Scientist: Our target is a bacterial toxin of the BrnT family: MDFLKLSGFEWDEGNLKKILERIDPHIVEMAFLGEPWVALSQKFSKGEPRWFLINQVENRHVFVVFTIRGNKIRVVSARRMHSKEVKHYEKEFKKKEKTD

The starting binder is a nanobody: QVKLEESGGGLVQAGRSLRLSCAASEHLFNILVMGWFRQAPGKERESVAVISLSTGKTSYADSVKGRFTISRDNAKKTLYLQMNSLKPEDTAVYYCAALYVGPGLHQSWGQGTQVTVSS

Predicted complex (target, then binder):
């Protein structure tokens, strides 16, 4: 298996198997670039800070939960989003576009 | 910390080609992903093409597949976008962006380069 640790992302047997069942890891890495909505998540934080990220890759929205360990991003979970989930988070994203 | 400078934009006739370049001025940081984005007047900025620097895998917007090619010259630390069969709909400001790790996770954007495609 050539899924060795990537530069700047931490992939190992502990997280890679679960992620591959849902989404290609390179799609997950690409979701970090652009204008993702990123927030600290109390729901997903347990003993360490966890963030969630939402962005589009290939015209599909991706939801990613991650943490930082050392100087690497550790993806905890990732999946494509359903349309009703996207609409929910778009309301939160549009609030950030409001000017003073 | 990573500074990006785009070049190669301009006015071009529909059906013709243009090649954009993006030079990274600082390369001491670990760059993970790079890409090209564009913003047309009155529209939101959209992803055009993205490349993973660790795997070389690429992703393209549906509107540019088969016409645009993203690539990188590792020796020169330069990102390219080859734009073939240009259409008036491709008219936009094109931005280079990079995701990198230094102290923390960071993203840099270039200032943009105008591409105008006349019919």
């Amino acid at each position: 298996m050539d899924f060795l640790k990537l530069s700047g992302f931490e992939w190992d047997e502990g997280n890679l198997k679960k992620i591959l069942e849902r989404i290609d890891p390179h799609i997950v890495e690409m979701a970090f670039l652009g204008e993702p909505w990123v927030a600290l998540s109390q729901k997903f934080s347990k003993g360490e800070p966890r963030w969630f990220l939402i962005n589009q890759v290939e015209n599909r929205h991706v939801f990613v939960v991650f943490t930082i360990r050392g100087n690497k991003i550790r993806v905890v979970s990732a999946r494509r989003m359903h349309s009703k989930e996207v609409k929910h988070y778009e309301k939160e994203f549009k609030k950030k576009e409001k000017t003073d | 910390q990573v500074k990006l400078e785009e070049s190669g934009g301009g006015l071009v006739q529909a059906g013709r080609s243009l090649r954009l370049s993006c030079a990274a001025s600082e390369h001491l940081f670990n760059i993970l992903v790079m890409g090209w984005f564009r913003q047309a007047p009155g529209k939101e900025r959209e992803s055009v093409a993205v490349i993973s620097l660790s795997t070389g895998k690429t992703s393209y917007a549906d509107s540019v597949k088969g016409r645009f090619t993203i690539s990188r010259d590792n020796a020169k630390k330069t990102l390219y976008l080859q734009m073939n069969s240009l259409k008036p709909e491709d008219t936009a400001v094109y931005y280079c962006a990079a995701l990198y790790v230094g102290p923390g996770l960071h993203q840099s954007w270039g200032q943009g380069t105008q591409v105008t495609v006349s019919s």

How does it sit?

Colleague: Every structure and binding outcome here is computed, not measured. Numbering runs sequentially along each chain, without an antibody scheme. In CDR1, Leu32 meets target Gly8 and Phe9, and Val33 meets target Leu33. CDR2 covers target His26 and Met30, while CDR3 reaches target Phe32, Leu33, Gly34 and Ile73. Framework Phe37 and Trp109 also rest on target Gly34.

Scientist: That design is our first reference. What about Gly35→His, where the glycine grazes target Leu33?

Colleague: It scores far below the reference, with no reliable placement. There is probably too little room for a ring.

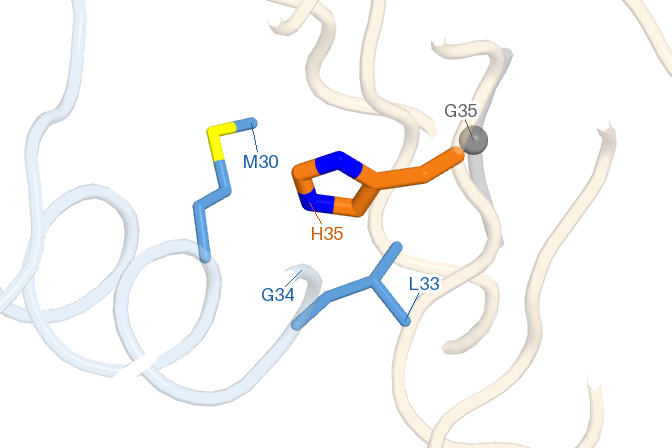
Gly35→His overlaid on the reference pose near target Met30, Leu33 and Gly34, with the old residue gray, the new orange and the target's blue. In every panel, a dashed line is a polar contact in that particular model; the text goes by what most predictions agree on, which may be fewer bonds.

Scientist: And Asn30→Gly + Met34→Asn + Lys57→Phe? The first two brush target Ser7 and Leu33 respectively, and Lys57 lies against target His26.

Colleague: The predicted effect is negative. The pose is uncertain, and no single edit can be blamed.

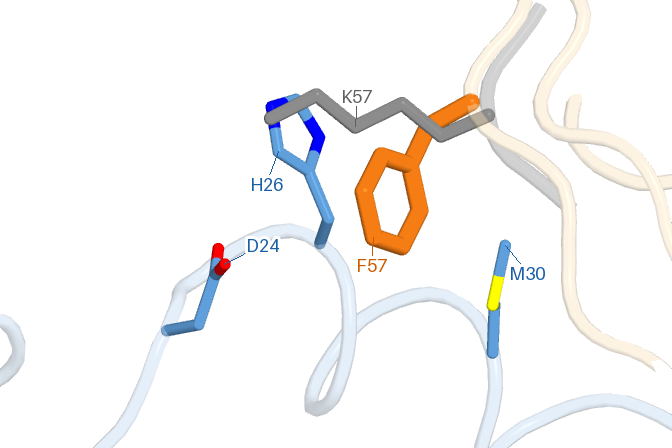
Lys57→Phe near target Asp24, His26 and Met30.

Scientist: Val33 rests on target Leu33. How does Val33→Pro fare?

Colleague: It is predicted to bind more weakly, without a settled pose. Proline removes a backbone NH and may distort CDR1.

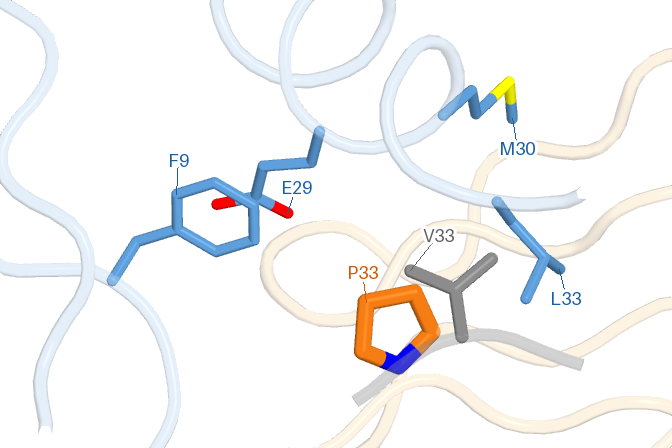
Val33→Pro near target Phe9, Met30 and Leu33.

Scientist: Take Asn30→Leu + Leu32→Val + Ser59→His. Asn30 skims target Ser7, Leu32 covers target Gly8 and Phe9, and Ser59 touches target Met30 and hydrogen-bonds to target Glu58.

Colleague: That scores below the reference and has no dependable pose. Valine may fall short of target Phe9, though the edits aren't separated.

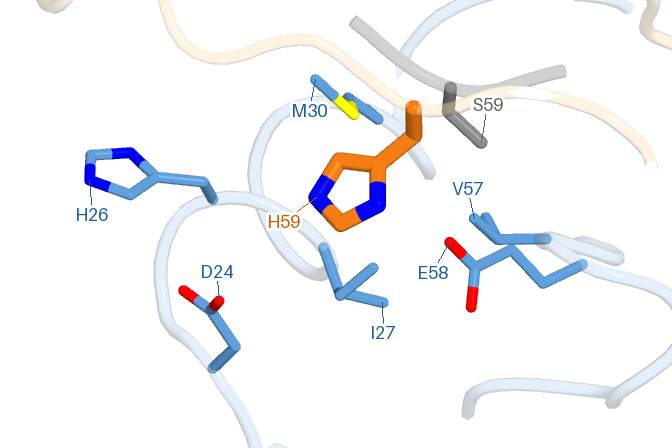
Ser59→His near target His26, Met30 and Glu58.

Scientist: What of Leu32→Gly + Val33→Ile + Ser59→Asn, involving those same Leu32 and Ser59 contacts, plus Val33's with target Leu33?

Colleague: It is expected to be a weaker binder. Its placement is unclear, but both rounds that shorten Leu32 lose, hinting that its reach matters.

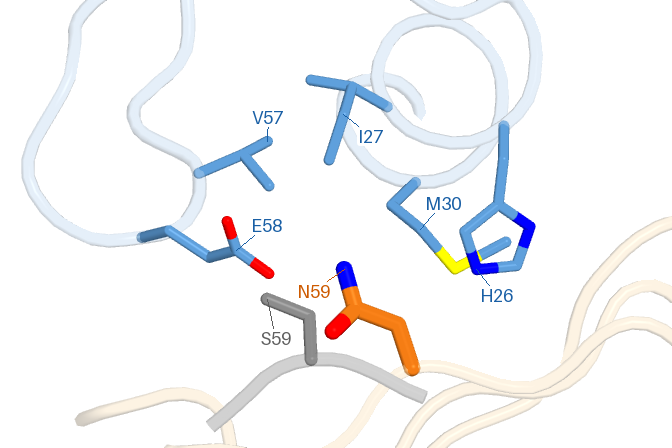
Ser59→Asn near target His26, Met30 and Glu58.

Scientist: In CDR2, Leu53 has no lasting contact and Lys57 leans on target His26. What does Leu53→Trp + Lys57→Arg do?

Colleague: The pair is predicted to bind more tightly and becomes the reference. Arg57 keeps target His26 and adds a salt bridge to target Asp24, plausibly because its broad guanidinium group reaches the carboxylate better. Trp53 finds no steady partner, though it could help indirectly. Binder Leu105 leaves target Ile73 and makes backbone hydrogen bonds with target Phe3 and Leu6.

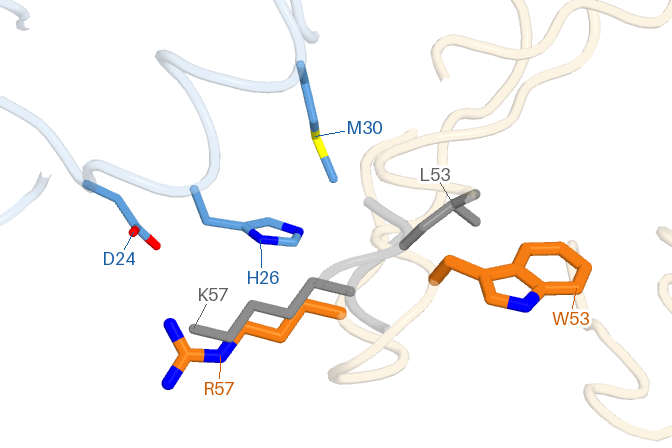
Leu53→Trp + Lys57→Arg with target Asp24, His26 and Met30.

Scientist: Gln107 in CDR3 touches target Leu33 and hydrogen-bonds to the backbone of target Gly34. What about Gln107→Ser?

Colleague: The predicted effect is strongly negative, and no clear pose emerges. Serine is probably too short to make those contacts.

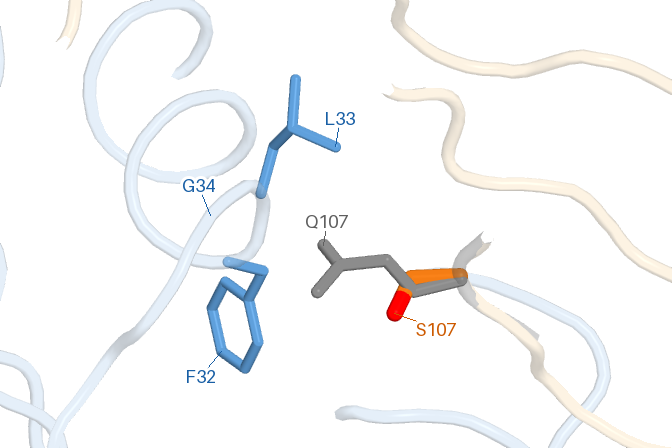
Gln107→Ser overlaid on the reference pose near target Phe32, Leu33 and Gly34.

Scientist: And Arg57→Gly + Leu105→Lys? Arg57 holds target Asp24 and His26, while Leu105 lies along target Phe3 and Leu6.

Colleague: This scores below the reference. The salt bridge disappears and Lys105 has no steady contact, perhaps because a charge suits those hydrophobic neighbors poorly. Either loss could be responsible.

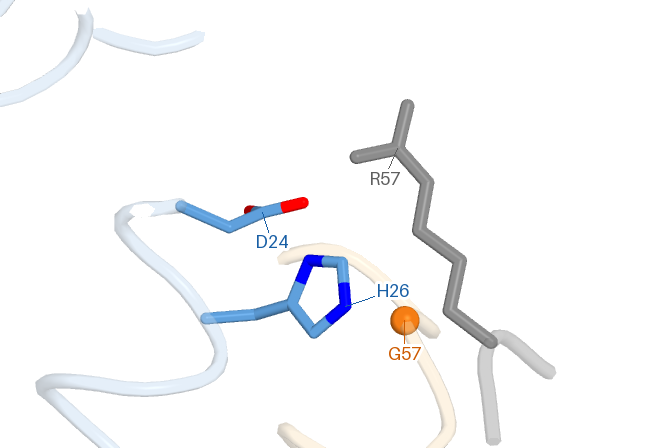
Arg57→Gly near target Asp24 and His26.

Scientist: Consider Arg57→His + Leu99→Val + Gly104→Ile. Arg57 pairs with target Asp24, Leu99 now meets target Phe9, and Gly104 skims target Phe3 through Leu6.

Colleague: It is expected to be a much weaker binder, with no trustworthy pose. Histidine, shorter and mostly neutral, probably loses the salt bridge, but the CDR3 edits may contribute.

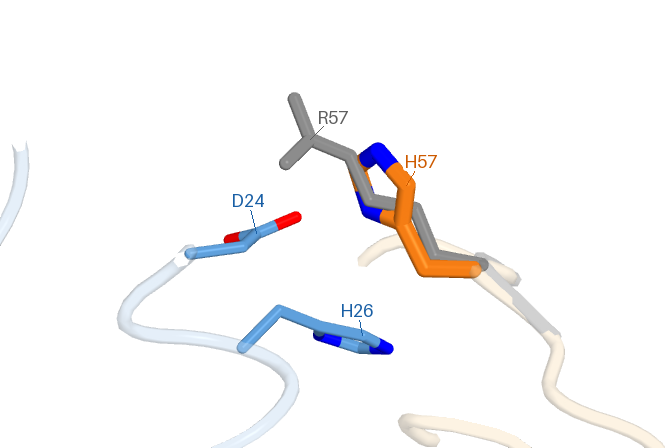
Arg57→His overlaid on the reference pose near target Asp24 and His26.

Scientist: How about Phe29→Ser + Asn30→Ser + Leu99→Ala? Only Leu99 has a steady contact, with target Phe9.

Colleague: That scores above the reference and replaces it. The pose shifts: Ala99 sits on target Phe32 and Leu33, and Ser30 hydrogen-bonds to the backbone of target Asn71. Binder Ile31 pairs backbones with target Gly8, although binder Glu44 loses a salt bridge to target Lys94. Smaller side chains may let the loops settle closer, but the credit can't be divided.

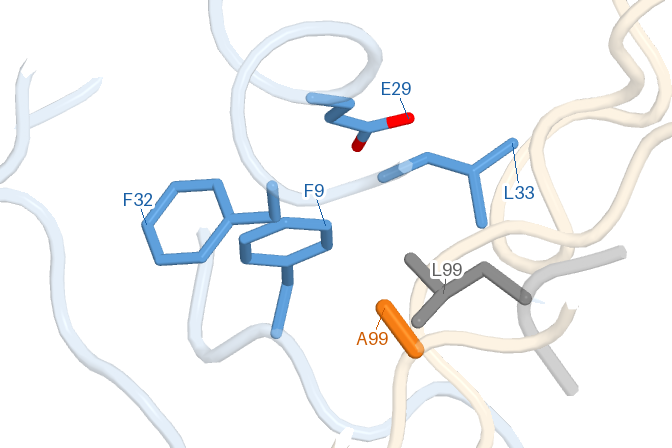
Leu99→Ala near target Phe9, Phe32 and Leu33.

Scientist: Met34 grazes target Leu33, and Val101 rests on target Asn71 and Ile73. What follows from Met34→Gln + Val101→Asn?

Colleague: It is predicted to bind far more weakly. Yet Asn101 adds hydrogen bonds to the backbone of target Gly70 and Asn71, while binder Ser30 loses its packing there. Gln34 still grazes target Leu33. Burying polar groups at either site may cost more than the new bonds repay.

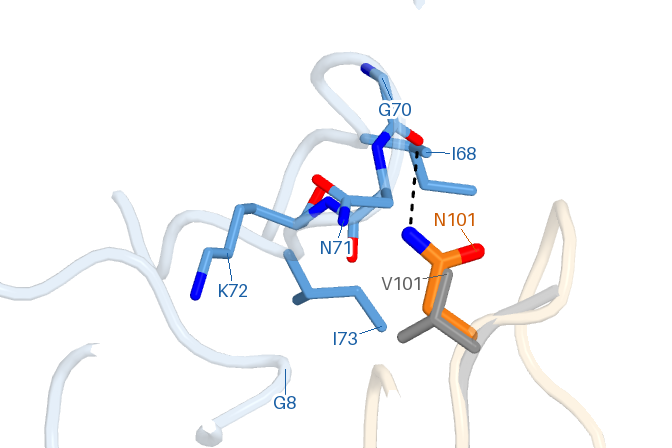
Val101→Asn near target Gly70, Asn71 and Ile73.

Scientist: And Gly35→Phe + Ser52→His + Ala98→Val? Gly35 and Ala98 brush target Leu33, and Ser52 hydrogen-bonds to target Glu29.

Colleague: It scores far below the reference and can't be placed reliably. All three add bulk, so crowding is plausible, as with Gly35→His.

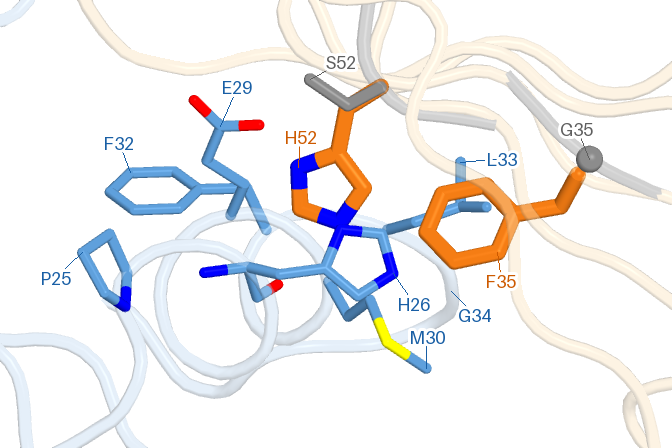
Gly35→Phe + Ser52→His overlaid on the reference pose near target Glu29, Met30 and Leu33.

Scientist: Leu28 in CDR1 has no regular target contact. What does Leu28→Ile do?

Colleague: The predicted effect is positive, making this the reference. Ile28 has no steady contact either, but binder Ala97 now meets target Leu33. The contacts don't really explain the gain; the branched side chain might adjust the loop.

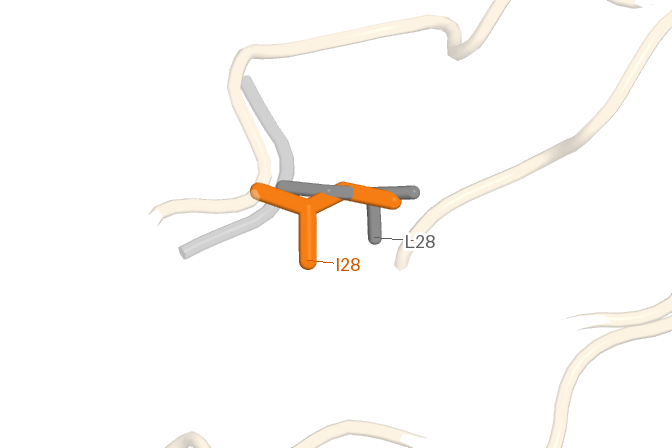
Leu28→Ile, with no target residue close enough to draw.

Scientist: Take Trp53→Tyr + Ser54→His + Gly56→Met. Trp53 and Gly56 lightly touch the target around Phe3, and Ser54 hydrogen-bonds to target Glu29 and the backbone of target Leu4.

Colleague: A weaker binder is expected. His54 trades those bonds for one to target Ser7 and lies against target Phe9 and Trp11. In CDR3, Leu105 loses target Ile73, and Gln107 loses target Pro36 and a bond to target Phe32's backbone. Those losses may outweigh the gains.

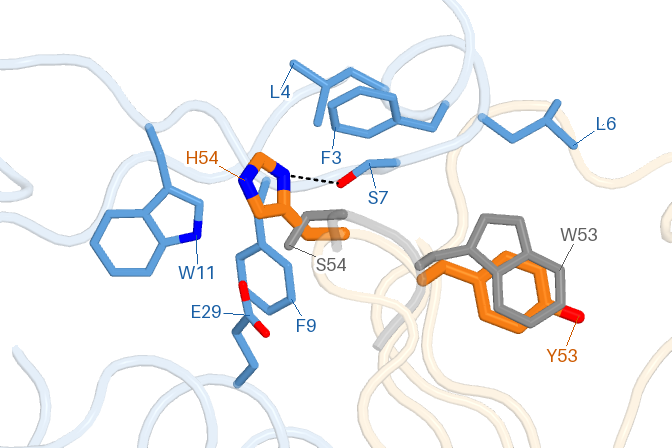
Trp53→Tyr + Ser54→His near target Leu4, Ser7, Phe9, Trp11 and Glu29.

Scientist: What about Val33→Trp + Arg57→Trp + Ser59→Asp? Val33 meets target Leu33, Arg57 pairs with target Asp24, and Ser59 contacts target His26 and Met30.

Colleague: The predicted effect is strongly negative, leaving the pose unresolved. Tryptophan may crowd the helix, and removing a positive charge while adding a negative one probably suits this acidic neighborhood badly.

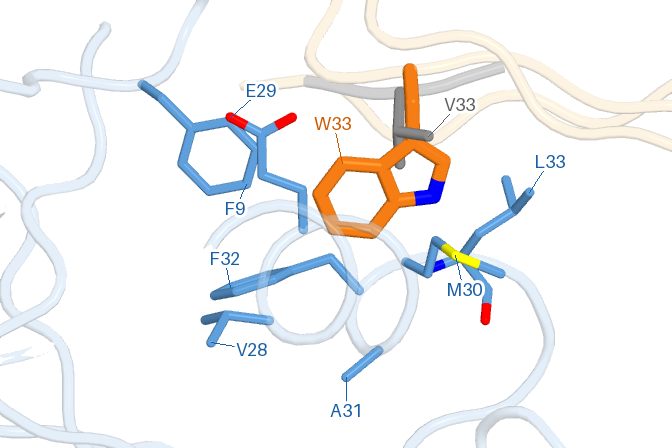
Val33→Trp overlaid on the reference pose near target Glu29, Met30 and Leu33.

Scientist: And Ser54→Gly alone, given the serine's bonds to target Leu4 and Glu29?

Colleague: It scores about level with the reference, which stays. Gly54 only skims target Leu4, Leu6 and Ser7, so those bonds seem dispensable.

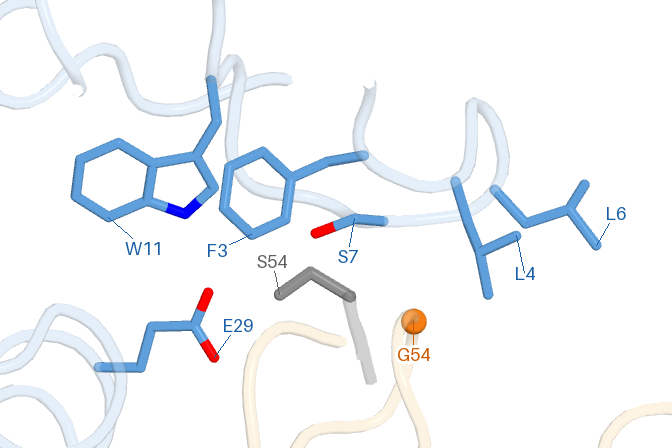
Ser54→Gly near target Leu4, Leu6, Ser7 and Glu29.

Scientist: Ile31 pairs backbones with target Gly8. How does Ile31→Thr fare?

Colleague: It is predicted to bind more weakly. The backbone bond survives, but binder Ser59 and Gln107 switch hydrogen-bond partners and binder Leu105 loses target Ile73. Binder Arg45 gains a salt bridge to target Glu35. Isoleucine may help position the loops indirectly.

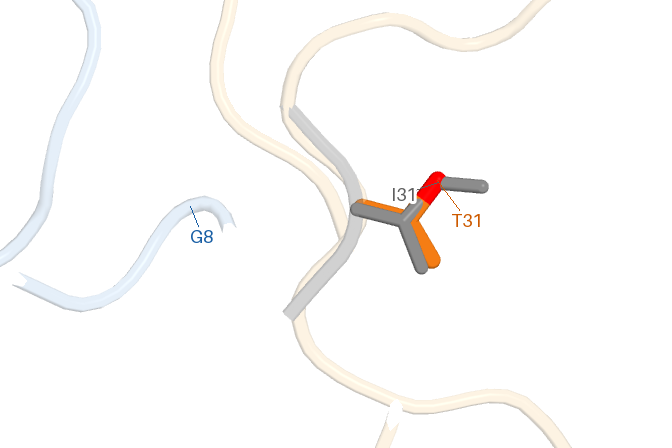
Ile31→Thr near target Gly8.

Scientist: Which design is best overall?

Colleague: The one carrying Leu28→Ile + Phe29→Ser + Asn30→Ser + Leu53→Trp + Lys57→Arg + Leu99→Ala: QVKLEESGGGLVQAGRSLRLSCAASEHISSILVMGWFRQAPGKERESVAVISWSTGRTSYADSVKGRFTISRDNAKKTLYLQMNSLKPEDTAVYYCAAAYVGPGLHQSWGQGTQVTVSS

It is expected to be a much stronger binder than the start, and its interface is predicted with confidence.

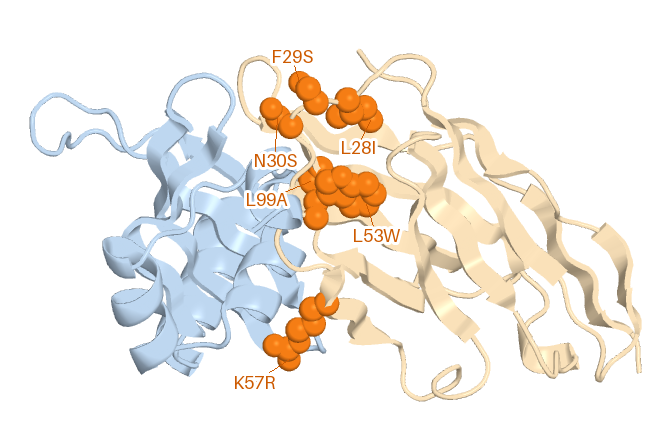
The final complex, with the target pale blue, the binder pale orange and the side chains that differ from the start as orange spheres.

Scientist: So what does this target want from a binder?

Colleague: The predictions favor compact hydrophobic residues around target Met30, Phe32 and Leu33: binder Val33, Val50, Ala97 and Ala99, alongside Phe37, with Gly35 leaving room. Binder Leu32, Val101 and Leu105 give nonpolar cover around target Ile73.

Around that core, they favor Arg57 for target Asp24, small polar Ser30, Ser52 and Ser59 for target Asn71, Glu29 and His26 respectively, and a long Gln107 reaching the target backbone. Isoleucine is preferred at binder positions 28 and 31, apparently for indirect reasons.

They disfavor bulk at binder position 35, proline at 33 and shortening Gln107. Combined edits also argue, less firmly, against replacing Arg57, trimming Leu32, or making Met34 and Val101 polar, even when that adds hydrogen bonds.